# Side-chain changes in a minibinder against a Pseudoalteromonas thioester hydrolase domain protein

The target was a BAAT/acyl-CoA thioester hydrolase C-terminal domain-containing protein from Pseudoalteromonas, possibly represented here by a single domain.

Target sequence: MLQINSNCVAVFGFSKGAELALLLGSHFDSINHVVAVMPSHVTWNAVKTVSDKSSWTLKNQPLAHISAPLFSWQMQKGNVTGEFTPAFEEALAKATELEVEQARIPVDKNTGPVLLVSAKQDEIWPSYDMANEVMKYLEKKEYGYTYEHIALEGSHYGFNKNTLSQVNAFLKASLLEKCK

The starting design was a 73-residue minibinder: MKVALIQSPDEEILVDDPDDDDPDAVNRIYIILLDEDGNIPLGKVIKSIPSSQFENADGQITLDAALELIEKY

Modelled complex:
Amino acid sequence: MLQINSNCVAVFGFSKGAELALLLGSHFDSINHVVAVMPSHVTWNAVKTVSDKSSWTLKNQPLAHISAPLFSWQMQKGNVTGEFTPAFEEALAKATELEVEQARIPVDKNTGPVLLVSAKQDEIWPSYDMANEVMKYLEKKEYGYTYEHIALEGSHYGFNKNTLSQVNAFLKASLLEKCK
Amino acid sequence: MKVALIQSPDEEILVDDPDDDDPDAVNRIYIILLDEDGNIPLGKVIKSIPSSQFENADGQITLDAALELIEKY
């Protein structure tokens, strides 16, 4: 029977869940490992309301966010074409540097390994570019734990069993080392 | 060792949850324990937590509530 430290917790999220996984790792020391699949580097607006509200709160206070308006021209085209990435790209392009930095997920405050998995032709949001923004930020901050980015060819939904095997290998190596 | 898997029901990439028919459940948290070999044992979820348990009345996800639920199980 292998004994792994019971204090180790990993979060493993997809898309909006990747945003949550990065936020949990960034804000709480009890999260040791983060795997974020099809991630964002910033926090975004809530998708289930027409008001411009953050998806996220911490201690009853909304986190700053970037807004991709639900009724913009690009968003309406996405409802027809299935291609939503242009709406998110437009929102990022219109945001000021200050707005982006205020909404940035502070991934450098994580205390453990981070794995990002993105899709180069992501049609839902620009996960490849946003994962690269996380990687550049961590490099700039001289992040002291392992951080890796697997960029897949294909669609937002291209995560498969081969990719899962790579994730399992990452978790196994980093969890066993970190959680000894 | 605990893994908190966060996916929407529409994604069903790692976990199929046929009892989740809430069309507004965007992100469920699935609590999974690693097996003896250190792998994620797909299909062996010990707890499924609907987003309604960590959302506020406005439908915003509360990070501290999500953490509390992850640590609870």

The site comprised a target strand spanning V9 to F14, a neighbouring helical surface including L20 and H27, the K53–K59 loop and a helix carrying L171 and L175. The binder's first strand paired with the target strand, while its loops and helix covered the surroundings.

All structures and binding outcomes came from computational prediction, not from experiment. Each variant was made from, and compared with, the best design at that point, termed the incumbent. Changes always refer to binder residues.

## 1. L5A and L14A

The L5A/L14A variant was predicted to perform worse than the incumbent. Both leucines, one in the first strand and one in a loop, had packed against target F12 and F14. A5 only grazed F12, and A14 made no lasting contact. Alanine was probably too short to cover these aromatic rings, although the two losses could not be separated.

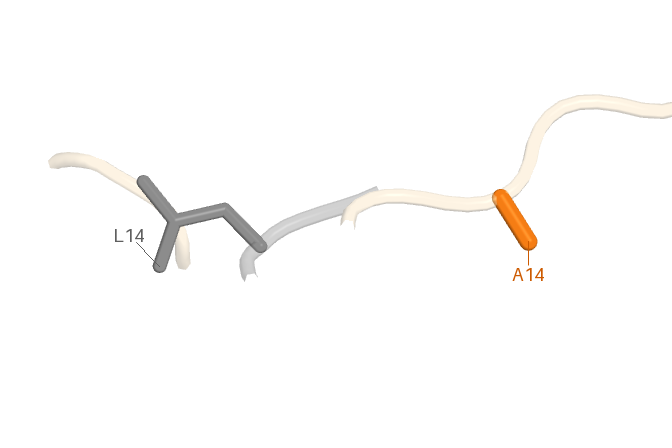
L14A, with the old binder laid onto the new pose, the old side chain gray and the new one orange; target residues, blue elsewhere, are too distant to be drawn. These views use one predicted model apiece and draw its polar contacts as dashes; only those that persist from model to model count as bonds in the text.

## 2. I13P and L63I

I13P with L63I rendered the binder more potent in the model, and both were carried forward. P13 gave up the loop's contacts with target F14 and F159. In the binder helix, I63 exchanged target L23 for L20 and W56 while retaining H27, F28, L58 and the backbone hydrogen bond to T57. Isoleucine's branching may have suited this hydrophobic pocket, or proline may have stiffened the loop; neither change was tested alone.

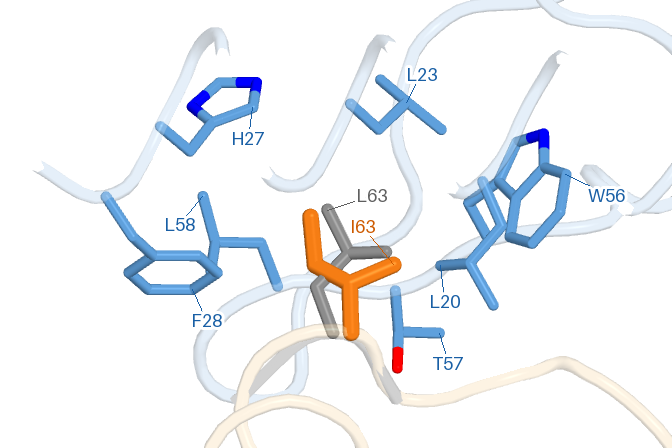
L63I with target L20, L23, H27, F28, W56, T57 and L58.

## 3. L5E and N27E

With L5E and N27E, the target was expected to be held far more weakly. No reliable binding geometry emerged, so the new contacts were unknown. L5 had rested on target F12 and F14, while loop residue N27 had brushed K16 and G17. Burying a carboxylate against aromatic rings is costly, which offered one plausible explanation.

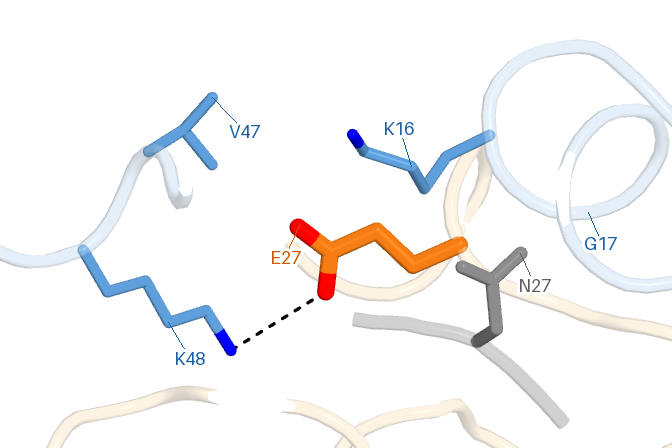
N27E with target K16, G17, V47 and K48.

## 4. M1I and L14I

M1I with L14I seemed to hurt predicted binding severely. At the binder's terminus, I1 kept target L175 but lost C8, whereas I14 still met F12 and F14. Binder N39 also lost a hydrogen bond to target K172. These modest differences did not readily explain so large a decline.

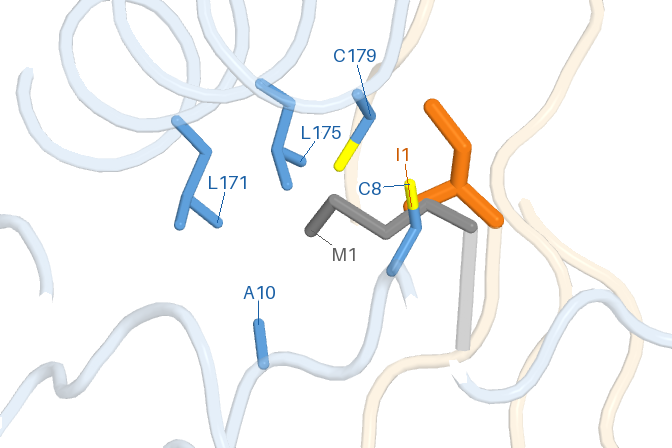
M1I with target C8, A10, L171, L175 and C179.

## 5. D37F

The D37F variant performed on par with the incumbent in the prediction and was not retained. Loop residue D37 had formed a backbone hydrogen bond to target K172, which phenylalanine merely brushed. The bond therefore appeared dispensable, and the ring found no useful packing.

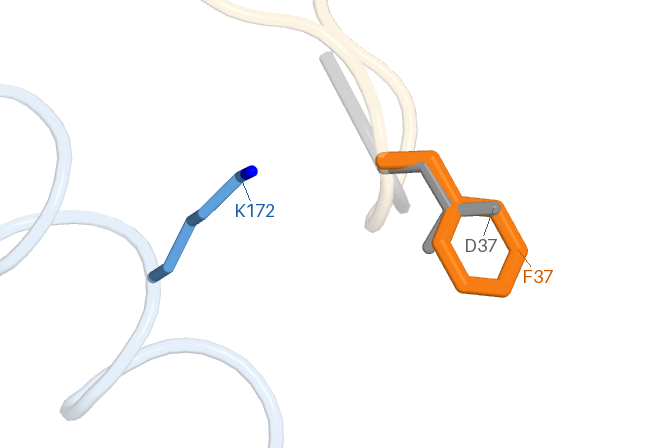
D37F with target K172.

## 6. V26N and I70P

V26N and I70P together left the binder far less potent in the model, which could not place it with confidence. Loop residue V26 had packed against target K48, and I70 had lightly touched V9 and L24. Proline lacks the amide hydrogen that a helix needs and may have distorted the binder helix, though V26N could also have contributed.

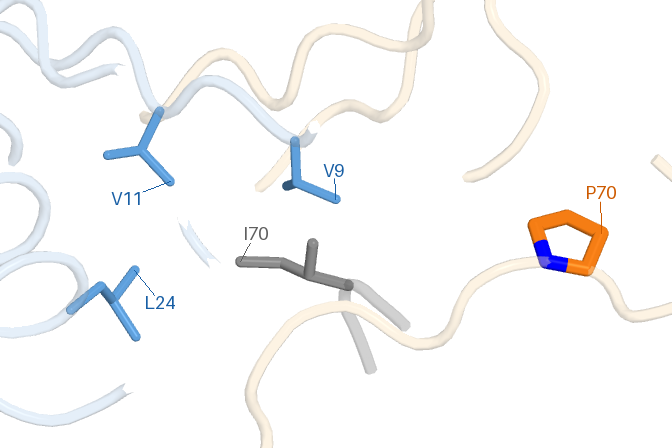
I70P, laid onto the earlier design's pose, with target V9, V11 and L24.

## 7. A4S and I63L

Had A4S and I63L been adopted, the predicted hold on the target would have been far weaker. S4 preserved the strand's backbone bonds to target A10 and F12 but brought a polar hydroxyl against V11. L63 regained target L23 and lost L20, H27 and W56. Either the poorly matched hydroxyl or the reduced packing could have been responsible.

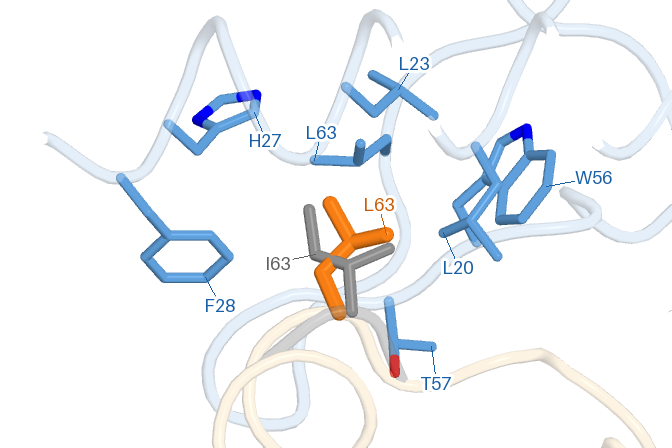
I63L with target L20, L23, H27, F28, W56, T57 and L63.

## 8. I40S and D58K

I40S with D58K appeared neutral for computed binding, and the incumbent stood. S40 lost isoleucine's packing on target F12 and its backbone bond to N168, although binder L42 now reached F12. K58 forfeited the salt bridge to target K53, as expected for like charges. Neither loop position seemed essential.

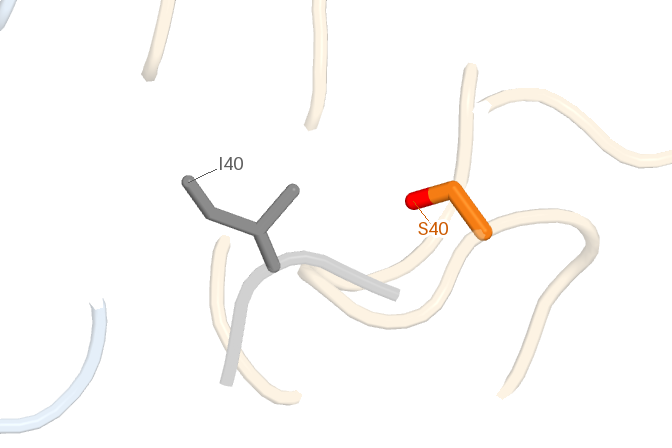
I40S, with the old binder laid onto the new pose and no target residue near enough to be drawn.

## 9. N27L

The N27L variant was predicted to outperform the incumbent and replaced it. Asparagine had only skimmed target K16 and G17; leucine packed against both and also reached L20 and W56. This single change prevailed despite lost polar contacts with target K48 and K172 elsewhere, suggesting that filling this largely nonpolar recess mattered more.

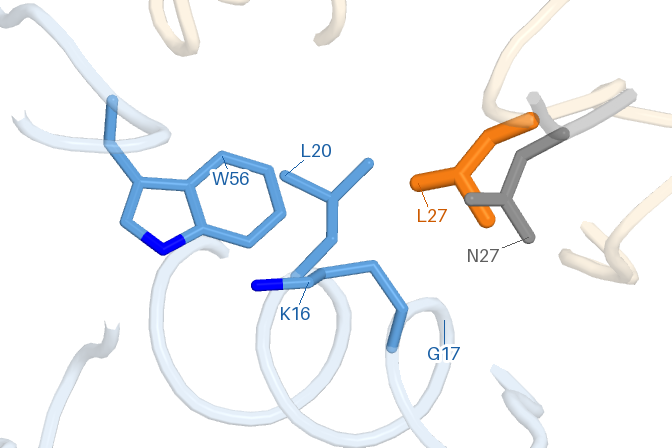
N27L with target K16, G17, L20 and W56.

## 10. E71R

E71R left the binder about equally potent in the model and was set aside. The helix glutamate had hydrogen-bonded to target S30, which arginine scarcely reached. Tolerance of a charge reversal suggested that this contact contributed little.

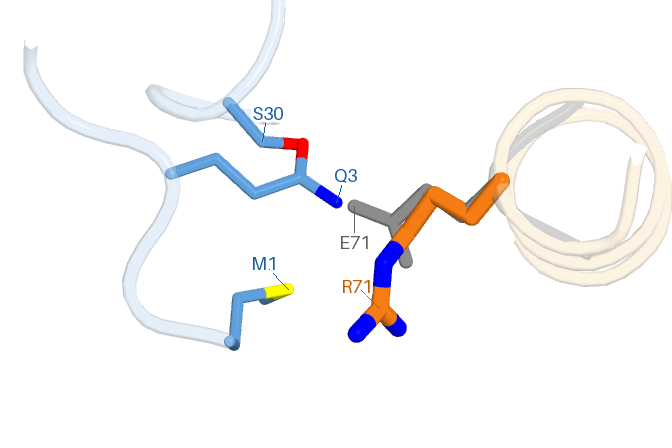
E71R with target M1, Q3 and S30.

## 11. M1L and D58W

With M1L and D58W, a weaker hold on the target was expected. L1 retained target C8 and L175 but traded A10 for V9. W58 lay against target K53 without the salt bridge. Since variant 8 had tolerated losing that bridge, tryptophan's bulk or the loss of methionine was the likelier cause.

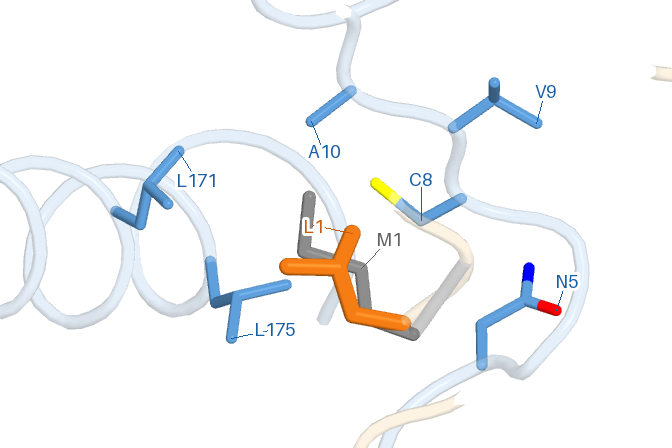
M1L with target N5, C8, V9, A10, L171 and L175.

## 12. L5Q and L27I

L5Q with L27I seemed to damage modelled binding greatly. Q5 kept target F12 but lost F14, while I27 kept K16 and L20 but lost G17 and W56. A polar amide and a side chain branching nearer the backbone thus each covered less of the target, and their effects could not be apportioned.

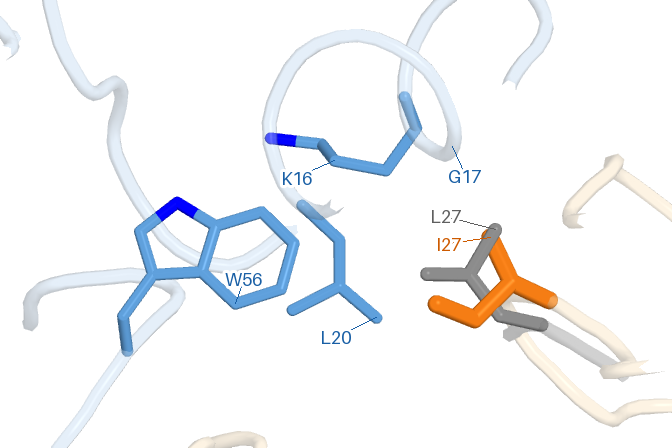
L27I with target K16, G17, L20 and W56.

## 13. I40L

The I40L variant was computed to perform much like the incumbent and was not kept. Leucine preserved the contact with target F12 and the backbone bond to N168 but lost L171. As in variant 8, this loop position appeared permissive.

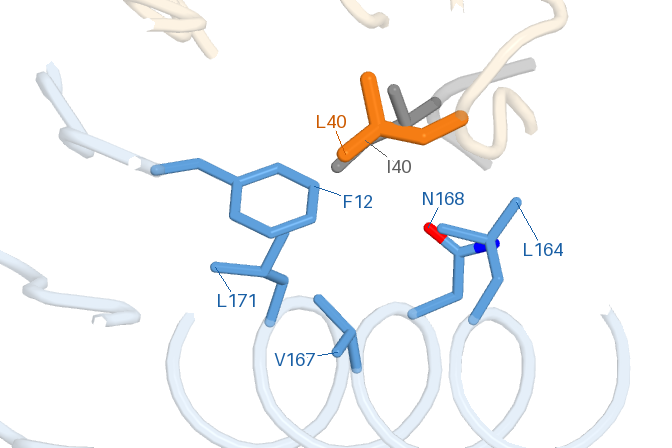
I40L with target F12, L164, V167, N168 and L171.

## 14. L33V and L34M

L33V and L34M made the binder more potent in the prediction, giving a new incumbent. Position 33, in the second strand, had no persistent target contact before or after. In the adjoining loop, M34 reached target L171, which L34 had not, while binder I40 released L171 and N168. Methionine's longer, flexible chain may explain the gain, but an indirect effect of V33 remained possible.

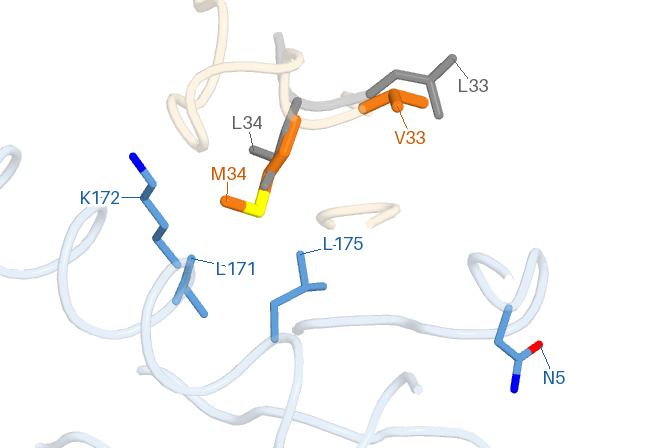
L34M and L33V with target N5, L171, K172 and L175.

## 15. I63Q

With I63Q, the target was predicted to be held about as tightly, so isoleucine stayed. Glutamine lost target L20 and W56 but met L23, kept F28 and L58, and added hydrogen bonds to H27 and the T57 backbone. These bonds may have offset the lost packing, as did perhaps binder I61, which now covered target L20.

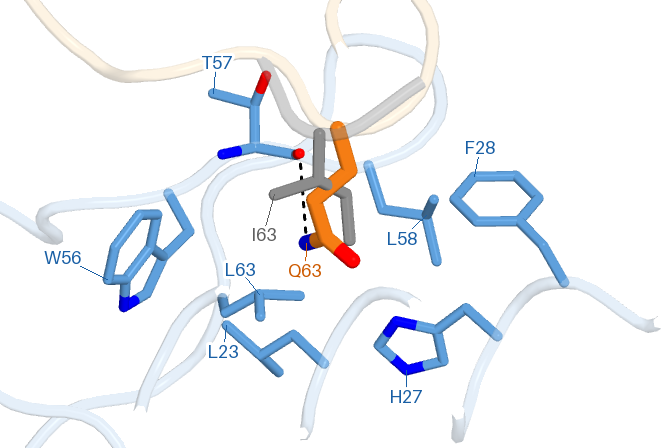
I63Q with target L23, H27, F28, W56, T57, L58 and L63.

## 16. F54L

F54L appeared to hurt predicted binding and was rejected. Loop residue F54 had only grazed target L20, and leucine made no stable contact. Binder M1 and V3 also lost packing on target A10 and F12. The ring may have supported the binder's own structure, since its slight direct contact explained little.

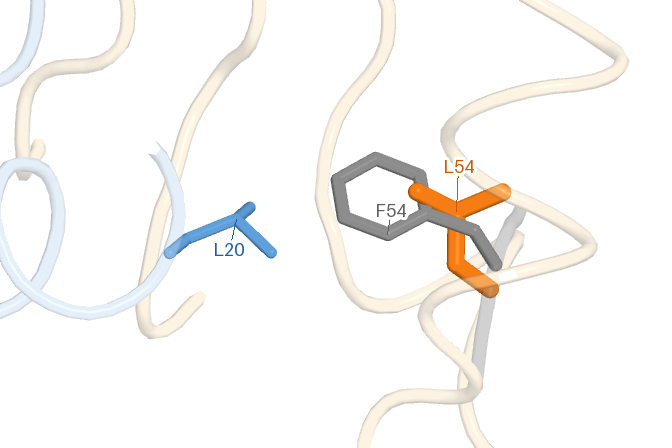
F54L with target L20.

## What the predictions favored

The best design was variant 14, carrying I13P, N27L, L33V, L34M and L63I. It was predicted to bind far better than the starting design, with a confidently modelled interface.

Final sequence: MKVALIQSPDEEPLVDDPDDDDPDAVLRIYIIVMDEDGNIPLGKVIKSIPSSQFENADGQITIDAALELIEKY

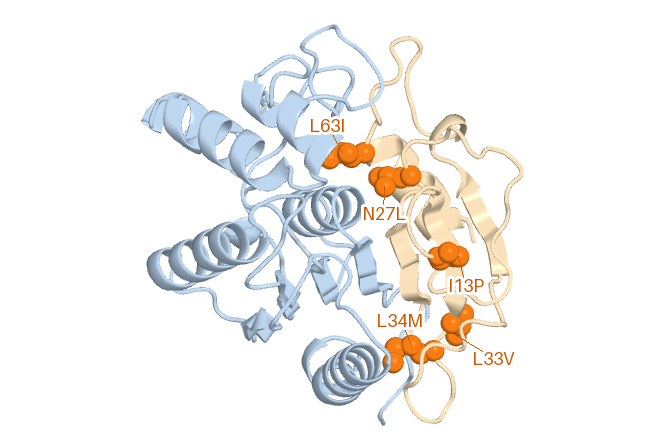
The final complex, with the target pale blue, the binder pale orange and side chains differing from the start as orange spheres.

The predictions favored a largely hydrophobic interface anchored by backbone pairing, from binder K2, A4 and I6 to the target strand and from I61 and I63 to target S55 and T57. The clearest side-chain preference was leucine at binder position 27, against target L20 and W56. Paired changes also supported leucines at 5 and 14 over target F12 and F14, and methionines at 1 and 34 against target L175 and L171. Position 63 accepted isoleucine or a hydrogen-bonding glutamine, while 37, 40 and 71 tolerated substitution, and the salt bridge from 58 seemed optional.

The predictions disfavored replacing binder F54 with leucine. With less certainty, because the changes came in pairs, they argued against small or polar residues at 5, serine at 4, tryptophan at 58 and proline within the binder helix.